The starting design is an antibody Fv that sits across the helices and a short stretch of strand of a MarR family protein from Nocardia. Every structure and outcome here is a prediction, with no experiment behind it.

The target: MTITEARVMAAVKQHGPQSIAEVAANTGLSPRSVRGAVDELAYRGWLRRSGDHWDFTENGRAYINTPRGRNALDVPPLKAQAR

The starting Fv: VH: EVQLQQSGPELVKPGASVKMSCKASGYTFTDYNMHWVKQKPGQGLEWIGYIYPYTGRTKYNEKFKGKATLTSDKSSSTAYMELSSLTSEDSAVYYCARVDGGFYWGQGTLVTVSA VL: DIVMTQSPATLSVTPGDRVSLSCRASQSVEEFVHWYRQKSHESPRLLIKYASKLASGIPSRFSGSGSGSDFTLSINSVEPEDVGVYYCQNNLYQPITFGSGTKLEIK

Computed backbone of the complex, before any changes:
Amino acid sequence: MTITEARVMAAVKQHGPQSIAEVAANTGLSPRSVRGAVDELAYRGWLRRSGDHWDFTENGRAYINTPRGRNALDVPPLKAQAR
Amino acid sequence: EVQLQQSGPELVKPGASVKMSCKASGYTFTDYNMHWVKQKPGQGLEWIGYIYPYTGRTKYNEKFKGKATLTSDKSSSTAYMELSSLTSEDSAVYYCARVDGGFYWGQGTLVTVSA
Amino acid sequence: DIVMTQSPATLSVTPGDRVSLSCRASQSVEEFVHWYRQKSHESPRLLIKYASKLASGIPSRFSGSGSGSDFTLSINSVEPEDVGVYYCQNNLYQPITFGSGTKLEIK
């Protein structure tokens, strides 16, 4: 899992289901980078598209709640979480 | 209701190819990965691989690279598996399975390879 | 590849018995183990998710436990319809792997 993918997963964990634009706003990543990350995470079975939003699969939600998953998502933000 | 309807049994000759189908209903086909599993008669379960239908990207168990080819058709909500260069070792029931946590299985397609 | 080792291979029991089926992974798979029952001439059916969570529509006599590399499926009072082969599944690492199965029989 890349740092970009970890930032996307962390944003979905913090904010719940999000569109590409919402994840981009919440992470500071470009929409293109977010698109690439959610597609890779969905291919791996961690995220799932539901309408225009992305959320965890059951498998992804189980993973992020393990000690290993918490460590993997503990990454520095690109953007200060001021708002 | 989620349903996976697989194509009927196939009797084929060695060296031939066969293509089987798995039609999904009751959910948004492109939102879930579709897995395929082999079971030889009276034996256990072997994972073949999966397709992510939204993009068509695939992942294969190394054991089945060159044997199995996974495709899908978004417009018909149907996943396909083609088996090539058939031998008697390919005689088995083949399952498709939608993954959402665990596997939710179709009824299986029996392939019999006979001279 | 993760090897999932099931024991016993065959278990012969009387209706009403409490039984336990063992599954051991060759390395830690955390809680990412699912259990299936396959009745004769049927596809597998999901029983237990993530080592311990009962799947929808499954009777409460089924339960699961374990974490890491050692997992147990329990049936607290076996019924005749529980006959079949039980498989555990590694769902953490690819390739996804299954145990060789435990065949449950009624005496």

Numbering runs sequentially along each chain. Binder residues are marked heavy or light, and unmarked residues belong to the target. The heavy chain gathers around target Y43: heavy Y50, Y52, R57 and K59 lie against it, heavy N33 hydrogen-bonds to the backbone of A42 and Y43, and heavy R57 also pairs with E40. Nearby, heavy D31 and Y32 meet the basic strand at R48 and R49. The light chain covers the helix from E58 to Y63, mainly with light F32 and Y50, flanked by salt bridges from light K49 to E58 and light E30 to R68.

The first step is heavy D31→Y/G102→S, and what it does, basically, is boost predicted binding. The aspartate in CDR-H1 lay against R48 and formed a salt bridge with R49; the tyrosine lies along R49 and S50 and hydrogen-bonds to the backbone of G51. In CDR-H3, the new serine only grazes E58, while heavy D100 settles against T57. Broader coverage of the strand may outweigh the lost charge pair, but neither swap can be credited separately. Both are carried forward.

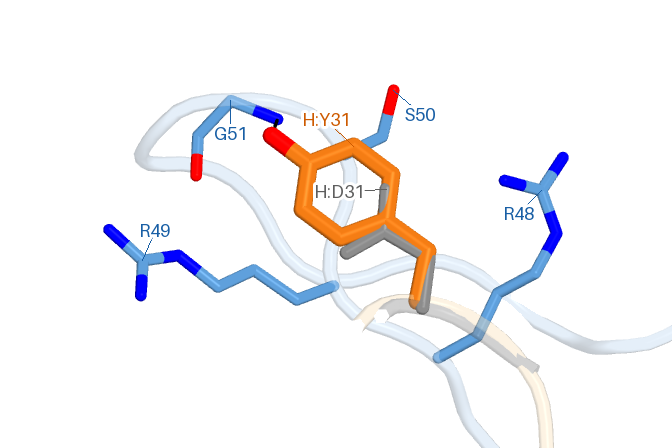
Heavy D31→Y beside R48, R49, S50 and G51, with the old side chain gray, the new one orange and target residues blue. The close-ups each come from a single predicted structure, whose polar contacts are dashed; only those that persist from model to model count as bonds in the text.

The computed outcome of light L92→F is a less stable complex. The leucine in CDR-L3 hardly reached R68, whereas the phenylalanine rests on W46 and Y63. That looks attractive, but light N91 loses its hydrogen bond to N59, light F32 leaves T66 and heavy D100 leaves T57. Seating the ring there seems to cost more than it earns, and the variant is set aside.

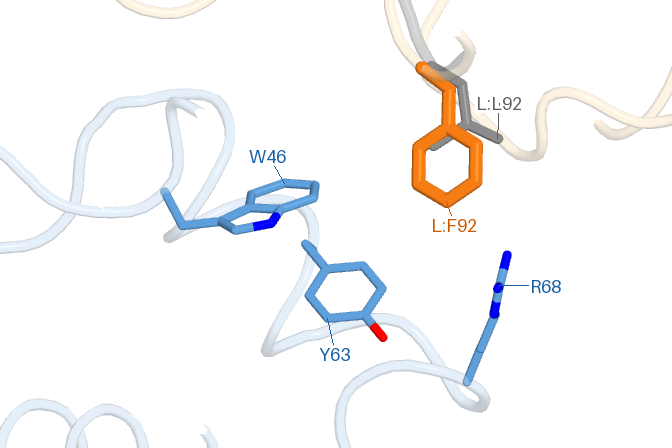
Light L92→F with target W46, Y63 and R68.

After heavy T58→Y/D100→T, the expected affinity is far lower, and the Fv cannot be placed reliably. Heavy T58 bonded to Y43 through its own backbone, while heavy D100 touched T57 and hydrogen-bonded to the backbone of E58. Threonine may be a poor substitute for that carboxylate, or the tyrosine may disturb CDR-H2. Neither is kept.

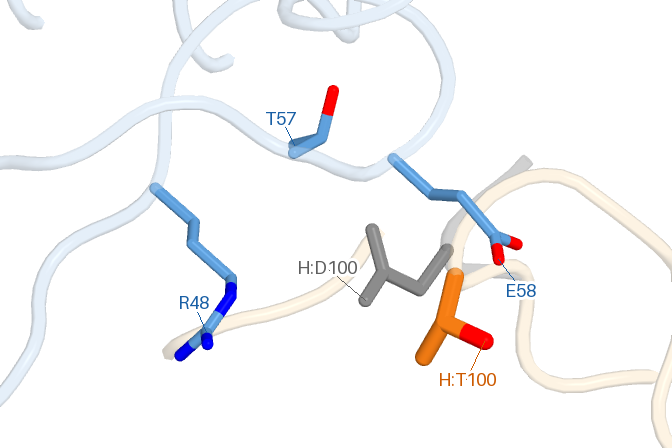
Heavy D100→T, overlaid on the earlier pose, near R48, T57 and E58.

Within the binding loops, heavy Y52→R/light L92→F strongly disfavors modelled binding. Heavy Y52 offered a flat ring to A42 and Y43, which a flexible, charged arginine would probably replace poorly. No dependable pose emerges to check that, and the phenylalanine is already costly alone, so the blame is hard to divide. The pair is dropped.

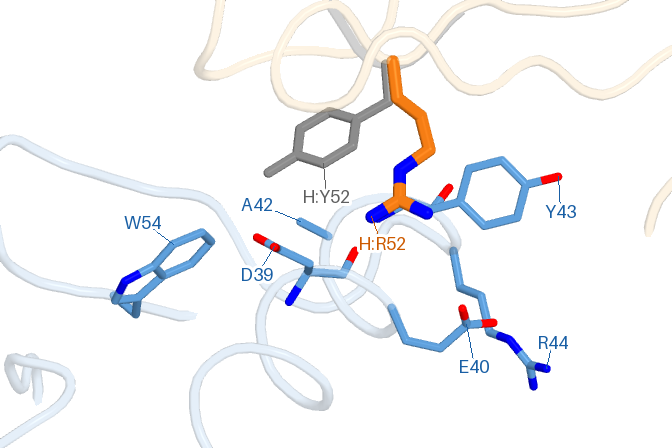
Heavy Y52→R on the earlier pose, among D39, E40, A42, Y43, R44 and W54.

The heavy Y31→Q variant, set against the best design so far, is predicted to be a roughly equivalent binder. Glutamine shifts the packing from R49 and S50 to R48 and R49, and the backbone hydrogen bond from G51 to R49. The strand apparently accepts either side chain, perhaps because both can lie along it and reach its backbone. The tyrosine stays.

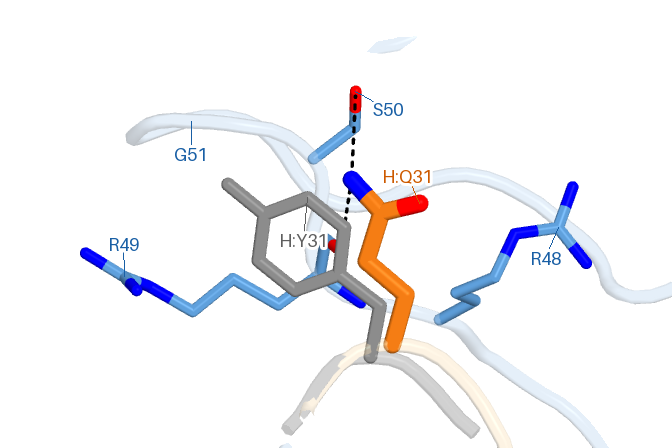
Heavy Y31→Q alongside target residues R48 to G51.

Heavy Y50→W/light Y93→W makes predicted binding weaker. On the heavy chain, tryptophan still leans on Y43 but lacks the hydrogen bond that tyrosine made to its backbone. On the light chain, tryptophan reaches R68, where tyrosine had no lasting contact. The missing bond is a plausible cause, though the swaps are not separated, and both tyrosines remain.

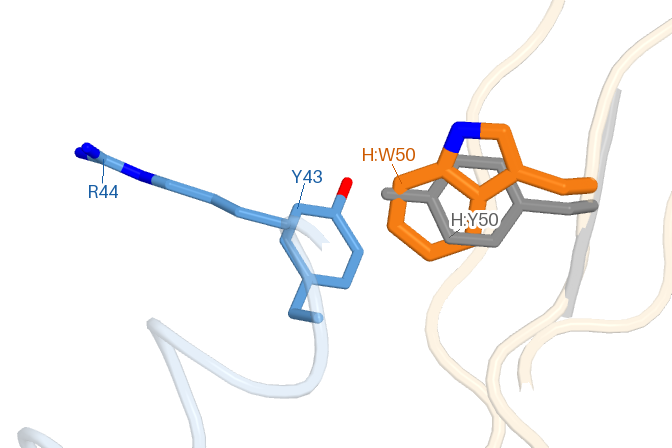
Heavy Y50→W next to Y43 and R44.

What heavy G101→M/light F32→Y does is cut computed binding sharply, leaving no trustworthy pose. The glycine sat at the fringe of E58 and N59, and the phenylalanine fitted against N59, A62, Y63 and T66. Both swaps add atoms beside the same helix, so crowding is a reasonable guess, and the hydroxyl would also need a polar partner. Neither goes forward.

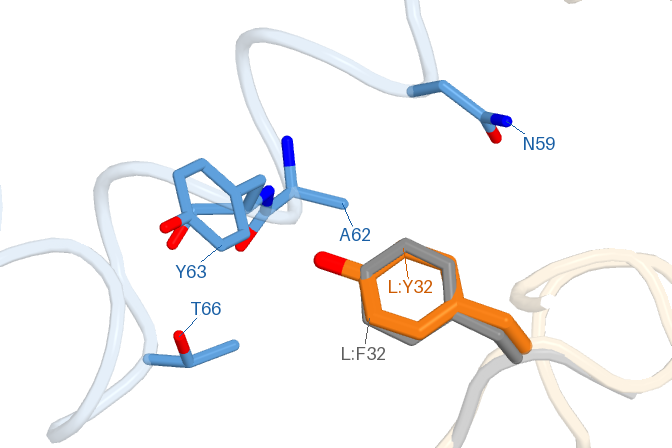
Light F32→Y on the earlier pose, facing N59, A62, Y63 and T66.

For heavy N33→H/D100→G, the modelled outcome is a greatly destabilized complex whose geometry is uncertain. Both original side chains bonded to target backbone, the asparagine at A42 and Y43 and the aspartate at E58. Such bonds demand precise reach; histidine changes it, and glycine removes the side chain altogether. Either could explain the loss, and both are discarded.

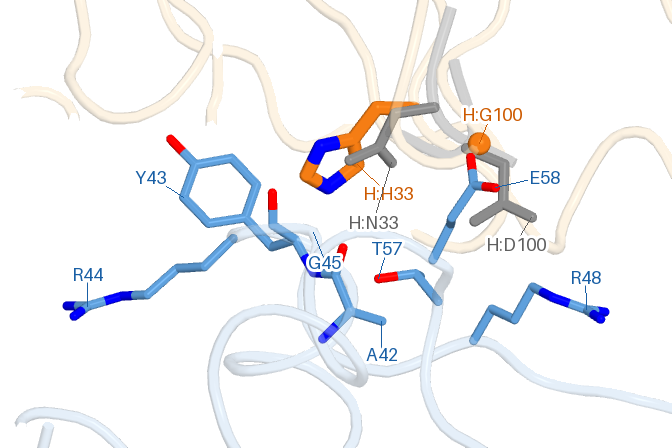
Heavy N33→H/D100→G on the earlier pose, with A42 to G45, R48, T57 and E58.

After heavy Y31→Q/D100→L, predicted affinity is much lower, with no convincing placement on the target. Glutamine alone was tolerated, so suspicion falls on the leucine. It is close to aspartate in size but cannot hydrogen-bond to the backbone of E58, which suggests that this spot needs polarity. The best design so far stands.

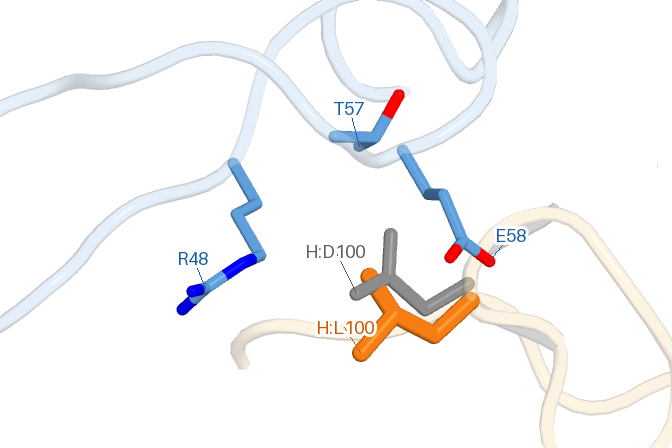
Heavy D100→L on the earlier pose, beside R48, T57 and E58.

Heavy G101→S/light N91→T, in the two CDR3 loops, is computed to disfavor binding severely. Light N91 hydrogen-bonded to N59, and heavy G101 skimmed that same residue and E58. The shorter, branched threonine may miss the bond, and even serine may be awkward where the loop had glycine. Without a reliable pose that remains conjecture, and the pair is left behind.

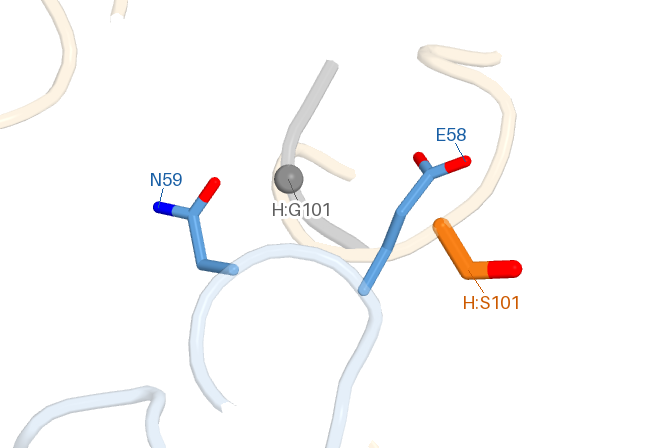
Heavy G101→S on the earlier pose, near E58 and N59.

The heavy Y52→W/K59→M variant is expected to be a far weaker binder than the best design so far. Both original residues lay against Y43, with the tyrosine also covering A42. A larger ring may not fit that corner, but the variant has no well-defined pose and the methionine could matter as much. Neither swap is retained.

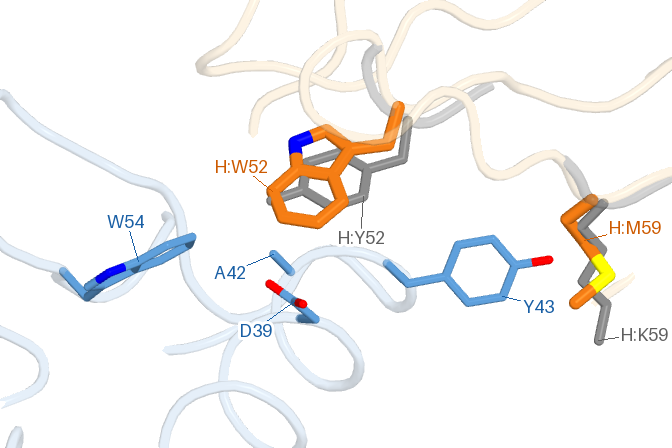
Heavy Y52→W/K59→M with D39, A42, Y43 and W54.

Light L92→F/P95→S makes modelled binding stronger. Neither position does much directly: the phenylalanine, like the leucine, only brushes R68, and the serine, like the proline, has no lasting target contact. The gains are elsewhere, as light Y93 comes to rest on W46 and Y63, and heavy Y31 on R48. Since the phenylalanine alone was unfavorable, the serine makes the difference here, perhaps by freeing CDR-L3 to present its tyrosine to the aromatic patch. Whether the phenylalanine is needed is untested. Both join the best design so far.

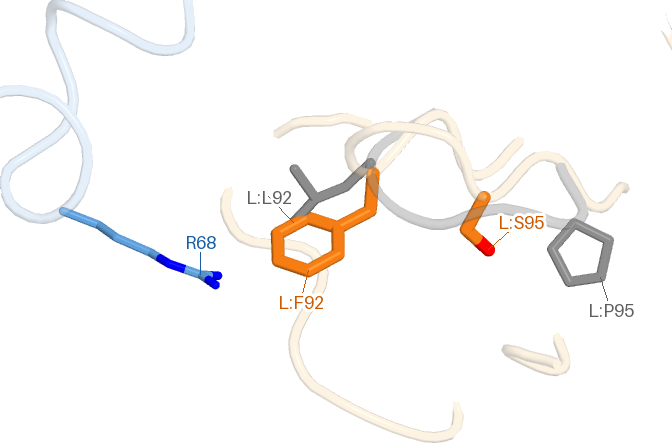
Light L92→F/P95→S with target R68.

What heavy K59→P/light Y50→E does is reduce predicted binding drastically. The Fv takes a different pose, in which neither new residue holds the target. The lysine was by now marginal at Y43, but light Y50 covered E58, N59 and A62 and hydrogen-bonded to N59. Glutamate removes that ring and would bring negative charge near E58, while proline could distort the heavy-chain backbone. Both are dropped.

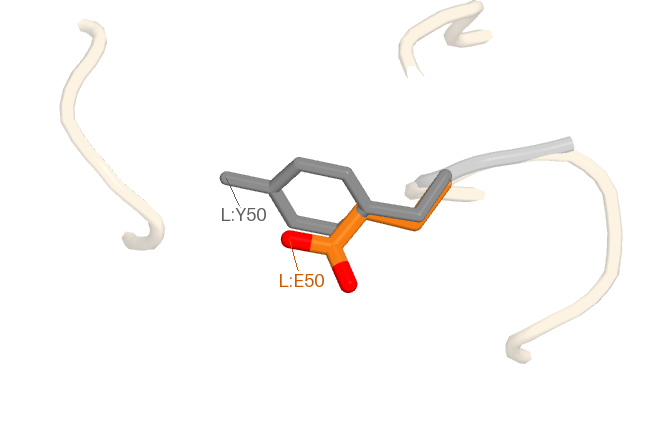
Light Y50→E, with the earlier binder superimposed on the variant's pose.

The computed outcome of light E30→D/Y93→L is a complex of about the same stability. Aspartate preserves the salt bridge to R68. Leucine keeps W46 but gives up Y63 and the tyrosine's packing and hydrogen bond at R68, and light N91 loses its bond to N59. The contacts do not explain why this costs so little. The swaps are not adopted.

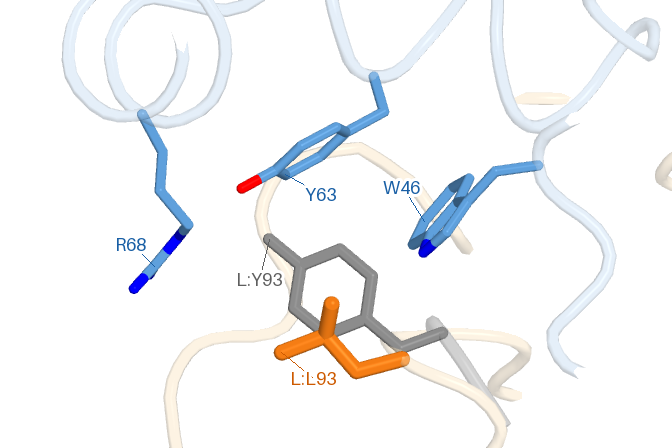
Light Y93→L among W46, Y63 and R68.

After heavy D100→E, expected affinity is essentially the same. The aspartate now forms a salt bridge with R48, and glutamate keeps both that and the T57 contact, though not the bond to the E58 backbone. Heavy Y31 rearranges along the strand, and heavy Y52 picks up D39. Keeping the carboxylate seems to matter more than its exact reach. Aspartate stays.

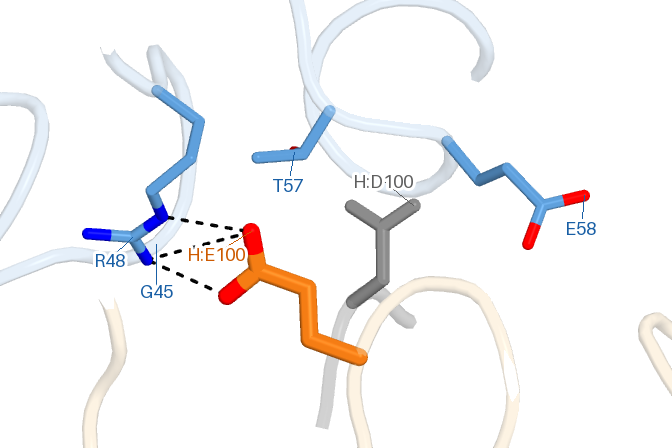
Heavy D100→E with G45, R48, T57 and E58.

Within the binding site, heavy Y32→W/D100→E disfavors predicted binding. Tryptophan still lies on R48 but loses the tyrosine's hydrogen bond to it. The glutamate now makes no salt bridge and merely skirts T57, E58 and N59, while heavy Y31 also slips off R48. As glutamate alone was neutral, the tryptophan, by itself or in combination, probably upsets the cluster around this arginine. The pair is set aside.

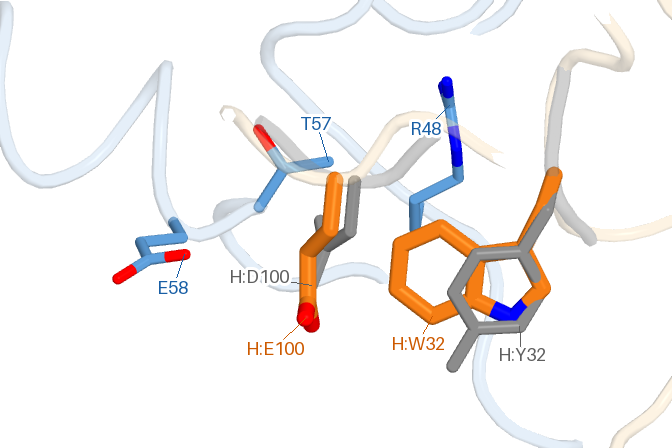
Heavy Y32→W/D100→E around R48, T57 and E58.

The heavy Y54→R variant, compared with the best design so far, is predicted to be a stronger binder. The tyrosine hydrogen-bonded to R49; the arginine instead forms a salt bridge with D39. Heavy Y52 also gains packing and a hydrogen bond at D39, although heavy D100 loses touch with T57. With heavy R57 already on E40, both neighboring acids now have a basic partner, which likely explains the gain. This swap is carried forward.

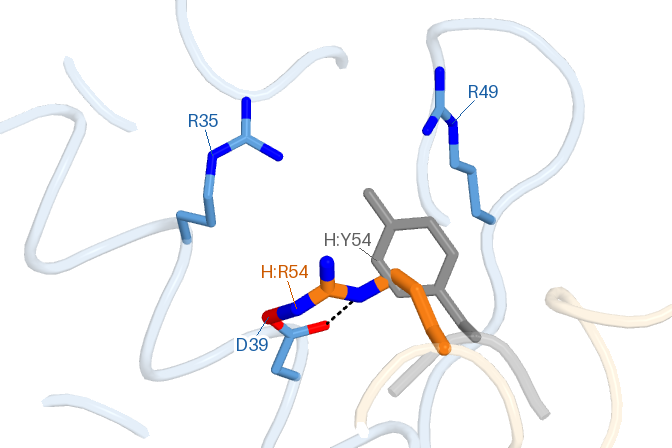
Heavy Y54→R with target R35, D39 and R49.

Heavy N33→T/G101→F makes computed binding far weaker. Threonine scarcely reaches A42 and Y43, so the asparagine's bonds to their backbone disappear. Phenylalanine does rest on E58, which glycine only grazed, but heavy Y31 loses S50 and light Y93 loses its hydrogen bond to R68. Lost anchoring and added bulk may both contribute, and neither swap is kept.

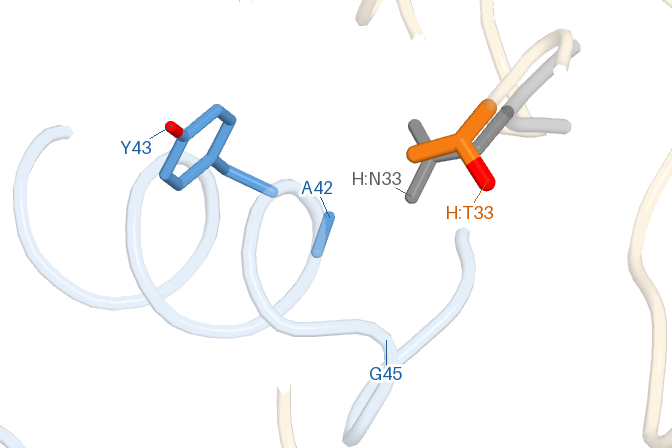
Heavy N33→T beside A42, Y43 and G45.

The best design overall therefore carries heavy D31→Y/Y54→R/G102→S and light L92→F/P95→S. It is predicted to bind far better than the starting Fv, and its interface is modelled with confidence.

The final Fv: VH: EVQLQQSGPELVKPGASVKMSCKASGYTFTYYNMHWVKQKPGQGLEWIGYIYPRTGRTKYNEKFKGKATLTSDKSSSTAYMELSSLTSEDSAVYYCARVDGSFYWGQGTLVTVSA VL: DIVMTQSPATLSVTPGDRVSLSCRASQSVEEFVHWYRQKSHESPRLLIKYASKLASGIPSRFSGSGSGSDFTLSINSVEPEDVGVYYCQNNFYQSITFGSGTKLEIK

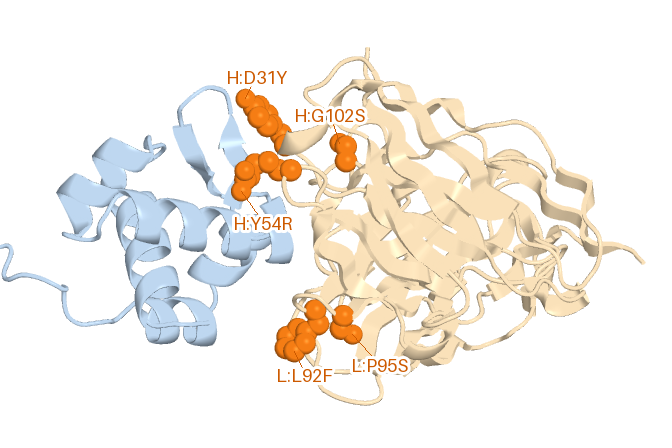
The whole final complex, with the target pale blue, the binder pale orange and side chains that differ from the start as orange spheres.

The predictions favor a binder that surrounds target Y43 and reaches the backbone there, using heavy N33 and the tyrosines at heavy 50 and 52, while arginines at heavy 54 and 57 answer D39 and E40. Along the R48 strand they favor tyrosine or glutamine at heavy 31, tyrosine at heavy 32 and a carboxylate at heavy 100. The helix from E58 to Y63 is served by the rings of light F32 and Y50, the charge of light K49 and the amide of light N91. Target W46 accepts tyrosine or leucine at light 93, in a loop carrying phenylalanine at light 92 and serine at light 95.

They argue against tryptophan in place of the tyrosines at heavy 32, 50 and 52, against losing the acid at heavy 100 or the ring at light 50, and against replacing heavy N33 or G101, though these warnings all come from paired swaps. Added bulk is a poor trade in these models when it displaces the polar contacts already holding the target.